Researcher: The target is the nucleoside-binding protein from Oceanospirillales, possibly a single domain of it.
Target sequence: MAPRLSLTYVTNKQMSVGIIKDVLIASTWESGDGFNNYLYGLGVALAVPGFKYFNINLYQVDNDLWDDDEQVTLTWGLPFTVAGANFLFDGFLDYSTASDTNAREMNFTSQIKWDLGPLIGATAPFYVGMEYAYWNNKFGIDGVNERNPCLLVKWHF
Starting minibinder, the first incumbent: SDNWIEILPDLNIDDPDGPGVFIIVFRDDDGNIGPNVIVIPDDDDVSDEEIARALARAQEHAAVLVRHAAEQDAAQQ

Predicted complex (target, then binder):
């Protein structure tokens, strides 16, 4: 087992300036087999019409095995309807800088999913759909890429 | 509380001869995302080495999903 501990602390300072809803301070610690990965960041939650949420985070990435670098992370959730059916388009984009030891990494992973809850009489969402990962230079390794479609079921209870 | 389970069958289009893989991620009652479970169905035509590579790849995928699910969960608070 490769135990993975992820601890994310997010606090916000309420601010309403144009499309900015909140300012967030985020800290994440990830620990695995023989390594620690610390992300420290500042983010904003944007009020984008139609989006349930849309966030931009900037991180300094400190890793005890590799050079430090910077990362931008986008996250979003966009509900929409087609002929009365409820759908959700959500996902993330990670984009990190290159260093002497790491190539520039990008991971764009998104999902499109249909909420079957209303059709089956559920009060909580029941999603079926697809996820697609578009990942360049996985873990900073030049030329190691992934184009990974998955089916998905996600149910809330 | 908002508990969920997410199951992702990998379509494996880059390695169609490789093993099948399912990634399962949970959010528990306390808001913790993980543990994750990786299922690789038994297949006599797939070597132990191919299984090990598929497991390592799936563990990497699951770890990224867990981190971003936690960030997305916090973004909606």
């Amino acid at each position: 087992m490769a135990p993975r501990l992820s601890l994310t602390y997010v606090t916000n300072k309420q601010m309403s300036v144009g499309i900015i809803k909140d300012v967030l301070i985020a800290s994440t610690w990830e620990s695995g087999d023989g390594f620690n990965n610390y992300l420290y960041g500042l983010g904003v939650a944007l009020a984008v019409p139609g989006f349930k949420y849309f966030n931009i985070n900037l991180y300094q990435v400190d890793n005890d095995l590799w050079d430090d670098d910077e990362q931008v992370t986008l996250t979003w959730g966009l509900p929409f309807t087609v002929a009365g059916a409820n759908f959700l388009f959500d996902g993330f984009l990670d984009y990190s800088t290159a260093s002497d030891t790491n190539a520039r990494e990008m991971n764009f992973t998104s999902q499109i999913k249909w909420d079957l809850g209303p059709l089956i009489g559920a009060t909580a969402p029941f999603y079926v759909g697809m996820e697609y990962a578009y990942w360049n230079n996985k873990f900073g390794i030049d030329g190691v890429n992934e184009r990974n479609p998955c089916l998905l079921v996600k149910w809330h209870f | 509380s908002d508990n969920w389970i997410e199951i992702l069958p990998d379509l494996n289009i880059d390695d169609p001869d490789g093993p099948g893989v399912f990634i399962i991620v949970f959010r528990d009652d306390d808001g913790n995302i993980g543990p994750n479970v990786i299922v690789i169905p038994d297949d006599d035509d797939v070597s132990d080495e191919e299984i090990a590579r598929a497991l390592a790849r799936a563990q990497e995928h699951a770890a990224v999903l867990v981190r971003h699910a936690a960030e997305q969960d916090a973004a909606q608070q």
Nothing here has been tested at the bench: the structures are computed, and every effect on binding is a model's prediction. The first candidate carries two substitutions in the binder's first strand, Asn3 to Glu and Glu6 to Phe. Does the pair strengthen binding to the target?

Modeller: No, binding is predicted to get much weaker, so the incumbent stays. In the incumbent, Asn3 pairs backbone to backbone with the target's Phe157 and also touches its side chain. Glu6 hydrogen-bonds to the target's Gln111 and lies along Lys154, though it sits near Glu131, another acid. The model can't place either new side chain reliably, so there are no new contacts to interpret. Phe6 does give up a negative charge beside Lys154, which may contribute, but the two changes can't be separated.

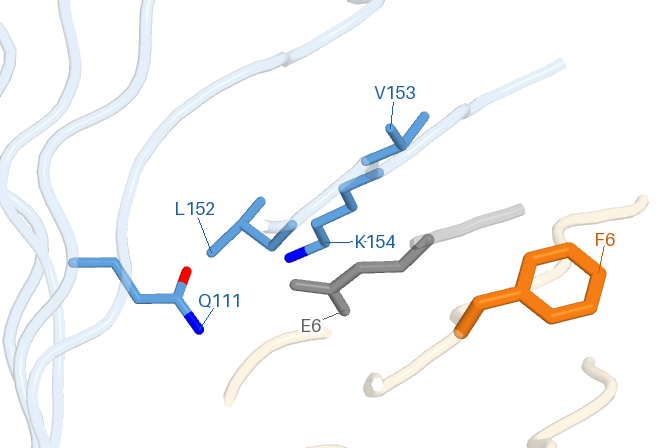
Glu6 to Phe in close-up, with the old side chain in gray, the new one in orange, and the target's Gln111, Leu152, Val153 and Lys154 in blue. These views use one predicted model apiece and draw its polar contacts as dashes; the description keeps to bonds found in a majority of the models.

Researcher: The next candidate changes Leu8 to Trp, further along the same strand. Is its effect on binding increased, decreased or unchanged?

Modeller: Decreased, by prediction, and the incumbent is kept. Leu8 nestles against the target's Glu131, Cys150 and Leu152. Trp8 still reaches Glu131, now with a hydrogen bond, and Leu152, but it loses Cys150. Nearby, Pro9 and Leu11 lose their backbone pairing with the target's Leu151 and Pro149. A likely reading is that Trp is too large for this spot and disturbs the strand pairing beside it.

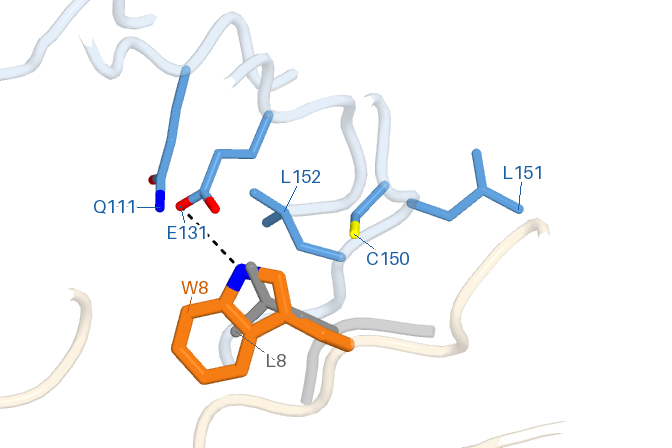
Leu8 to Trp, drawn with the target's Gln111, Glu131, Cys150, Leu151 and Leu152.

Researcher: Now two substitutions in the binder's helix, Leu55 to Arg and Gln59 to Glu. Do they make the association less stable?

Modeller: No, the association is predicted to become more stable, and this candidate becomes the incumbent. The contacts don't say why. None of the four side chains, old or new, has a lasting contact with the target. The pair swaps a greasy residue and a neutral one for two of opposite charge, but how that helps, and which change matters more, stays open.

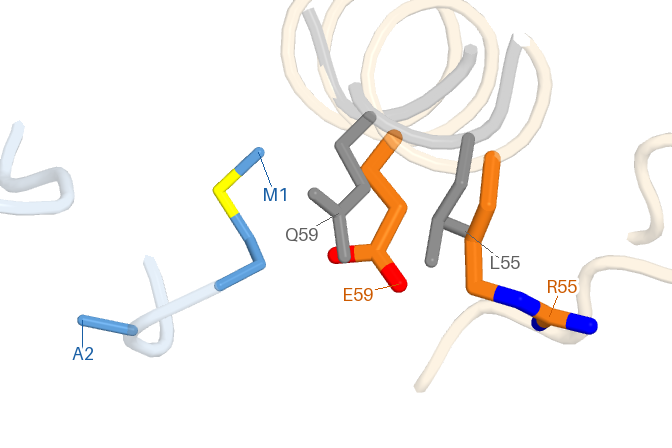
Leu55 to Arg and Gln59 to Glu, with the target's Met1 and Ala2 drawn.

Researcher: Back in the first strand, Ile5 to Val. Is this variant predicted to bind the target more strongly?

Modeller: No, it appears comparable, so the incumbent stays. Ile5 pairs through its backbone with the target's Trp155 and rests its side chain on that same residue. Val5 keeps both contacts and also touches Phe157. Val is only slightly smaller and just as greasy, which probably explains why so little changes.

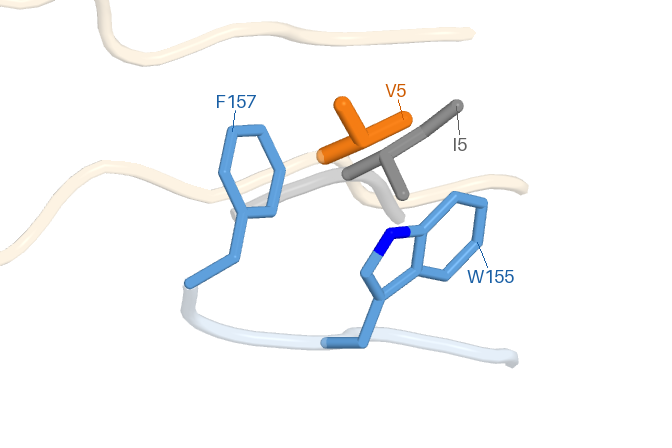
Ile5 to Val beside the target's Trp155 and Phe157.

Researcher: At the far end of the helix, Gln76 to Arg. Does that strengthen binding?

Modeller: No, binding is predicted to stay about the same, and the substitution is not carried forward. Gln76 lies against the target's Tyr53, and Arg76 does likewise. Elsewhere, the binder's Arg67 now touches the target's Glu30, and its Glu71 hydrogen-bonds to Tyr59, with no overall gain. The added positive charge finds no acidic partner on the target, which may be why it brings no advantage.

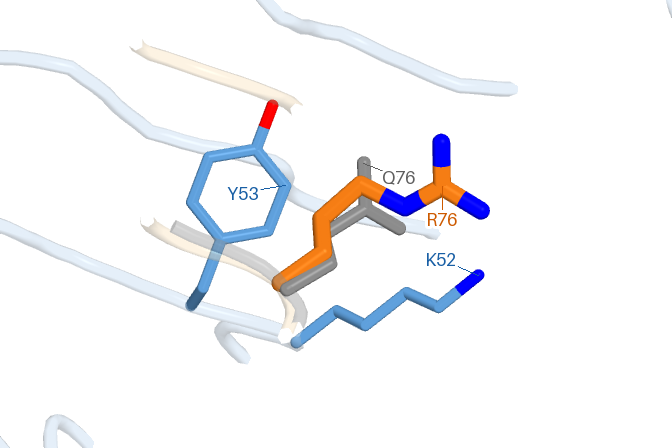
Gln76 to Arg, with the target's Lys52 and Tyr53.

Researcher: Two more strand substitutions arrive together, Glu6 to Tyr and Ile7 to Val. How would you classify their effect: increased, decreased or unchanged?

Modeller: Decreased, according to the model, so the incumbent holds. Tyr6 keeps the hydrogen bond to the target's Gln111 and lies against Gln111, Leu152 and Lys154, more surface than Glu6 covers. Val7 keeps Ile7's backbone pairing with Val153. The binder's His61 loses its hydrogen bond to Asn148. As with Phe6, Tyr6 removes the negative charge next to Lys154, and that may be part of the cost. Val7 changes too, so the blame can't be assigned.

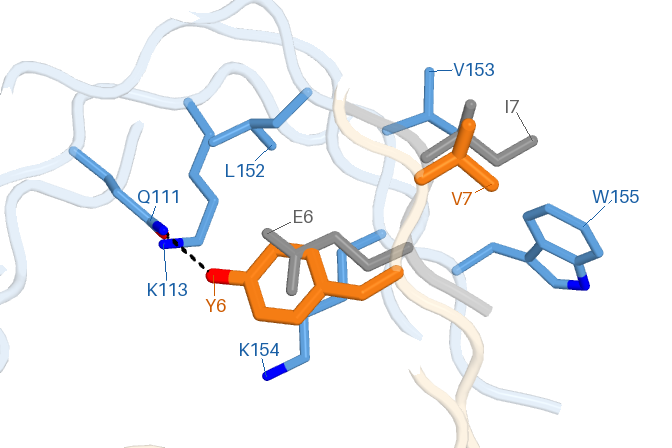
Glu6 to Tyr and Ile7 to Val, with the target's Gln111, Lys113, Leu152, Val153, Lys154 and Trp155.

Researcher: Near the start of the helix, Arg57 to Asn. Does this make the association less stable?

Modeller: No, its stability is predicted to be about the same, and Arg57 remains. Arg57 forms a salt bridge with the target's Glu146 and a hydrogen bond to Asn148. The shorter, uncharged Asn57 gives up both and hydrogen-bonds to Lys138 instead, while the binder's Asp10 picks up Asn148. One set of polar contacts seems to stand in for the other.

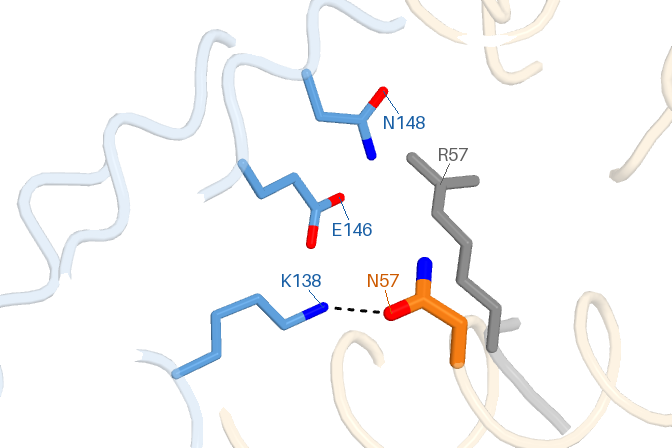
Arg57 to Asn, with the target's Lys138, Glu146 and Asn148.

Researcher: The next candidate joins Trp4 to Leu, in the first strand, with Ala75 to Gln, late in the helix. Is it predicted to bind more strongly?

Modeller: No, it appears to bind more weakly, and the incumbent stays. Trp4 lies across the target's Lys154 and His156. Leu4 touches the same two residues, but it is smaller and has no aromatic ring, so it probably covers them less well. Gln75 stays against Tyr53, as Ala75 does, yet the binder's Gln72 and Gln76 both lose their hold on that tyrosine. Either substitution could be responsible.

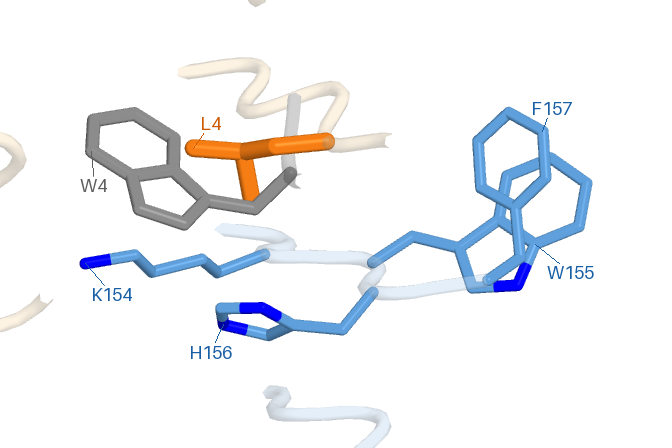
Trp4 to Leu, with the target's Lys154, Trp155, His156 and Phe157.

Researcher: In the middle of the helix, His68 to Phe. Does it strengthen binding?

Modeller: No, the prediction is that binding stays about the same, so His68 is kept. His68 rests on the target's Phe92 and hydrogen-bonds to Asp94. Phe68 can't make that hydrogen bond, but it spreads over Asp90, Gly91, Phe92 and Gln111. Broader aromatic packing may make up for the lost polar contact.

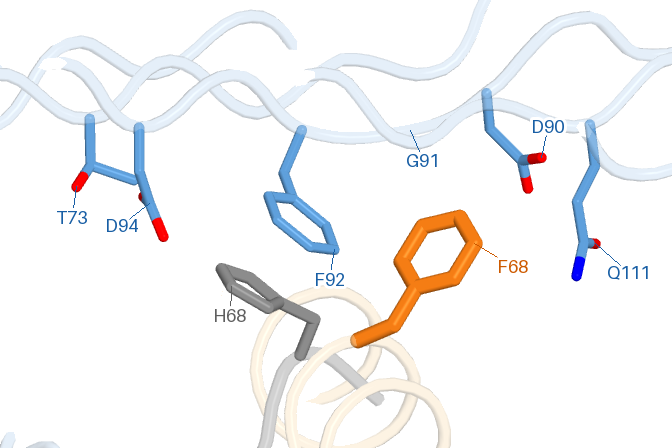
His68 to Phe, with the target's Thr73, Asp90, Gly91, Phe92, Asp94 and Gln111.

Researcher: Just past the first strand, Leu11 to Thr. Increased, decreased or unchanged?

Modeller: Unchanged, as far as the model can tell, and the incumbent stays. Leu11 pairs by backbone with the target's Pro149 and lies against Pro149 and Leu151. Thr11 loses all of that, and its backbone hydrogen-bonds to Asn148 instead. Pro9's pairing with Leu151 also goes, as do Asp10's contact with Cys150 and His61's hydrogen bond to Asn148. On contacts alone a loss would be expected, so they don't explain this result.

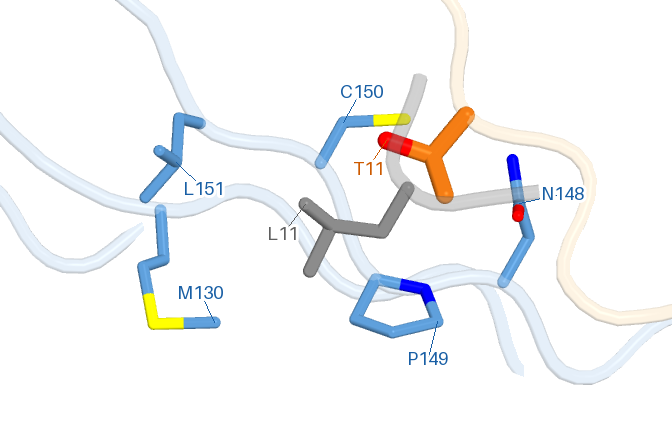
Leu11 to Thr, with the target's Met130, Asn148, Pro149, Cys150 and Leu151.

Researcher: Two helix substitutions next, Ala63 to Pro and Gln76 to Glu. Do they make the association less stable?

Modeller: No, stability is predicted to be about the same, and neither is adopted. Ala63 has no lasting contact with the target, and Pro63 only grazes its Arg4. Glu76 stays against Tyr53, just as Gln76 does. His61 loses its hydrogen bond to Glu131, while the side chain of the binder's Ser1 gains one to the backbone of Phe157. Those two changes may roughly cancel.

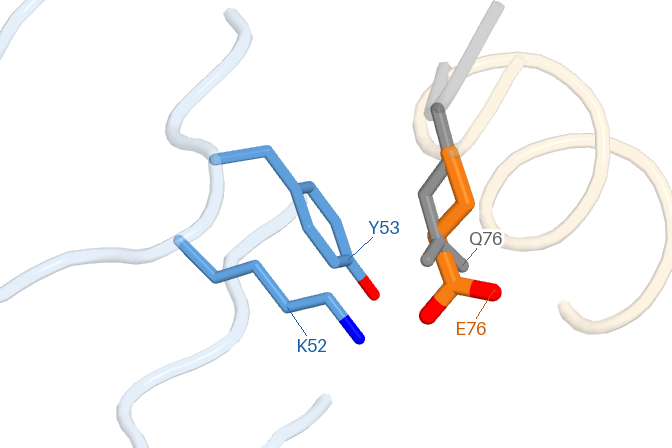
Gln76 to Glu, with the target's Lys52 and Tyr53.

Researcher: In the loop after the first strand, Asp10 to Gln. Is this variant predicted to bind more strongly?

Modeller: Yes, it appears to bind more strongly, and it becomes the incumbent, on top of Arg55 and Glu59. Asp10 touches the target's Cys150. Gln10 keeps that contact and adds a hydrogen bond to Asn148, taking over from Arg57, which lets go of Asn148 and lies against Glu146. Ile7 now touches Trp155, and Glu71 hydrogen-bonds to Tyr59. The longer, uncharged side chain probably suits this polar spot better. As the only substitution here, it earns the credit.

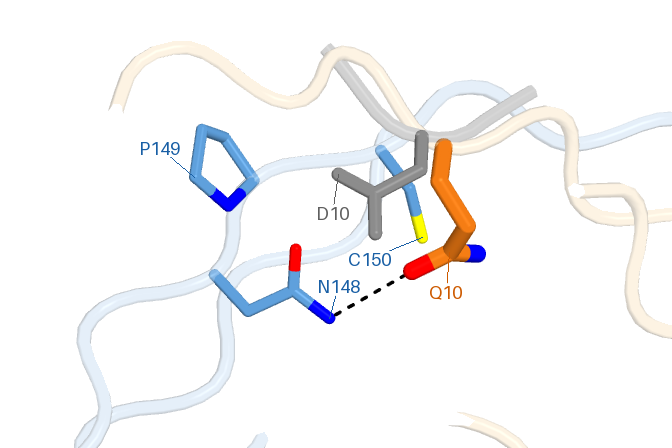
Asp10 to Gln, with the target's Asn148, Pro149 and Cys150.

Researcher: With Gln10 in place, the next candidate pairs Leu11 to Ile with Glu71 to Ser in the helix. Does it strengthen binding?

Modeller: No, binding is predicted to stay about the same, and the incumbent stands. Ile11 keeps Leu11's contacts with the target's Pro149, Cys150 and Leu151 and adds a backbone pairing with Pro149. Ser71 loses Glu71's hydrogen bond to Tyr59, and Gln10 loses its own to Asn148, while Leu65 now touches Phe92. Ile and Leu are alike in size and greasiness, so an even result at position 11 is plausible.

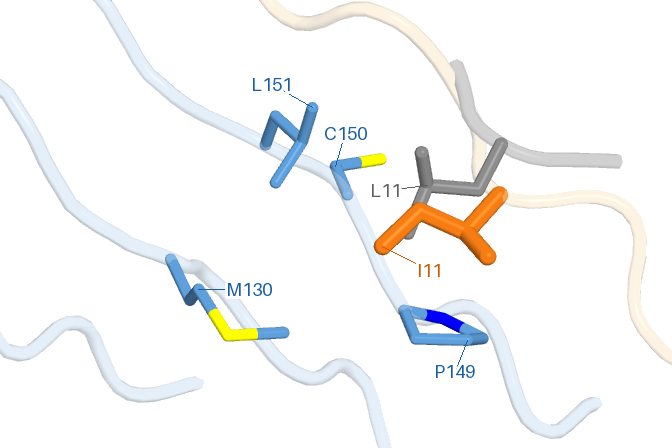
Leu11 to Ile, with the target's Met130, Pro149, Cys150 and Leu151.

Researcher: Then Pro9 to Lys, at the end of the first strand, together with Glu71 to Ile. How do you classify the effect?

Modeller: Unchanged, by prediction, so the incumbent is kept. Pro9 pairs by backbone with the target's Leu151 and also rests on it. Lys9 keeps the pairing but not the side-chain contact. Ile71 trades the hydrogen bond to Tyr59 for a faint touch on Asn57 of the target. The surviving backbone pairing may be what matters most at position 9.

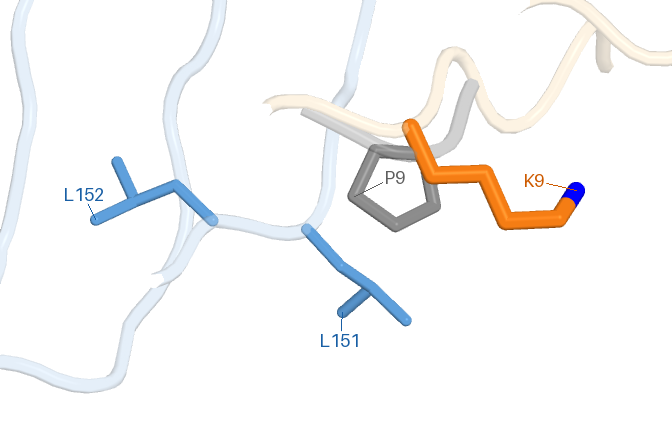
Pro9 to Lys, with the target's Leu151 and Leu152.

Researcher: Another pair, Ile5 to Lys in the strand and Arg67 to Lys in the helix. Is the association less stable?

Modeller: Yes, it is predicted to become much less stable, and the incumbent stays. Lys5 keeps the backbone pairing with the target's Trp155 and touches both Trp155 and Phe157. Lys67 keeps the salt bridge with Asp94 but loses Arg67's contact with Thr28. Those contacts alone don't account for so large a drop. A charged side chain set against two aromatic residues, where greasy Ile and Val both do well, is a reasonable suspect, but Lys67 can't be cleared.

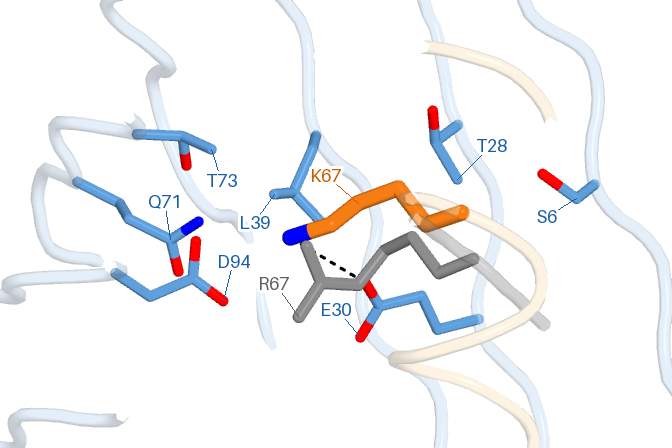
Arg67 to Lys, with the target's Ser6, Thr28, Glu30, Leu39, Gln71, Thr73 and Asp94.

Researcher: Pro35 to Gly, in the binder's third strand, comes with Val64 to Ser in the helix. Is this candidate predicted to bind more strongly?

Modeller: Yes, it appears to bind more strongly, and it replaces the incumbent. Val64 lies against the target's Phe92 and Trp135. Ser64 gives up both and hydrogen-bonds to Asn107. The binder's Glu60 moves onto Trp135, but it loses its salt bridge with Lys138 and comes close to Glu105, another acid. Neither Pro35 nor Gly35 has a lasting contact with the target. A small polar side chain may suit the spot near Asn107, but the gain belongs to the pair.

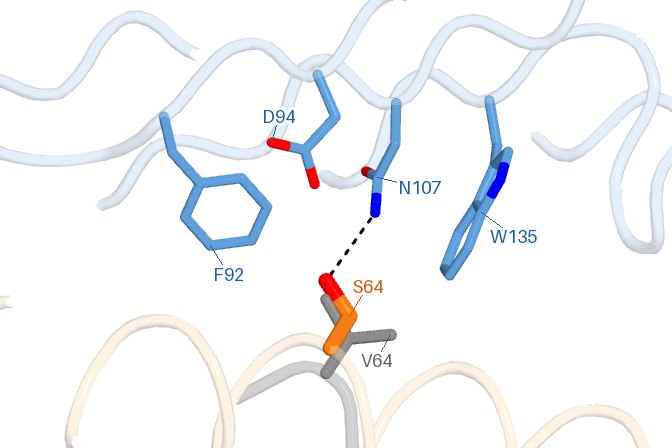
Val64 to Ser, with the target's Phe92, Asp94, Asn107 and Trp135.

Researcher: Where does that leave the design?

Modeller: That last incumbent is the best overall, and it is predicted to bind far better than the start. It carries Gln10, Gly35, Arg55, Glu59 and Ser64.
Final sequence: SDNWIEILPQLNIDDPDGPGVFIIVFRDDDGNIGGNVIVIPDDDDVSDEEIARARARAEEHAASLVRHAAEQDAAQQ

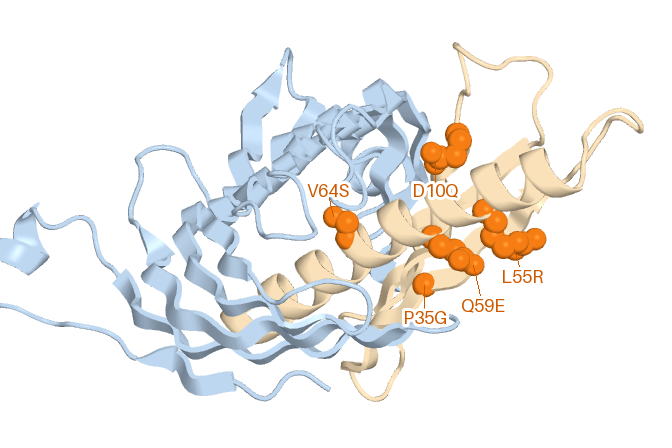
The whole final complex, with the target in pale blue, the binder in pale orange, and the side chains that differ from the start shown as orange spheres.

Researcher: So what does this target want from a binder?

Modeller: The predictions favor a strand that pairs along the target's stretch from Pro149 to Phe157, backed by a helix with mostly polar contacts.

In the strand, position 5 wants a greasy side chain, Ile or Val, against Trp155 and Phe157. Lys there belongs to a much weaker pair. Position 8 wants Leu, because Trp is predicted to weaken binding. Trp at 4 and Glu at 6, both next to Lys154, look worth keeping, though each of their replacements was tried alongside another change. Position 9 tolerates Lys and position 11 tolerates Ile or Thr, so neither side chain seems critical. In the loop, position 10 favors Gln, which can reach Asn148; this is the clearest single gain.

In the helix, position 57 can be Arg or Asn, and 68 can be His or Phe. Position 76 accepts Gln, Arg or Glu against Tyr53. Arg67, facing Glu30 and Asp94, is best left alone until Lys is tried there by itself. Ser at 64 looks promising near Asn107, with the credit shared with Gly35. The gain from Arg55 and Glu59 is a reminder that residues without target contacts can matter too, even when the model doesn't show why.

The things to avoid are oversized side chains at position 8, probably charge at position 5, and probably the loss of the acid at position 6.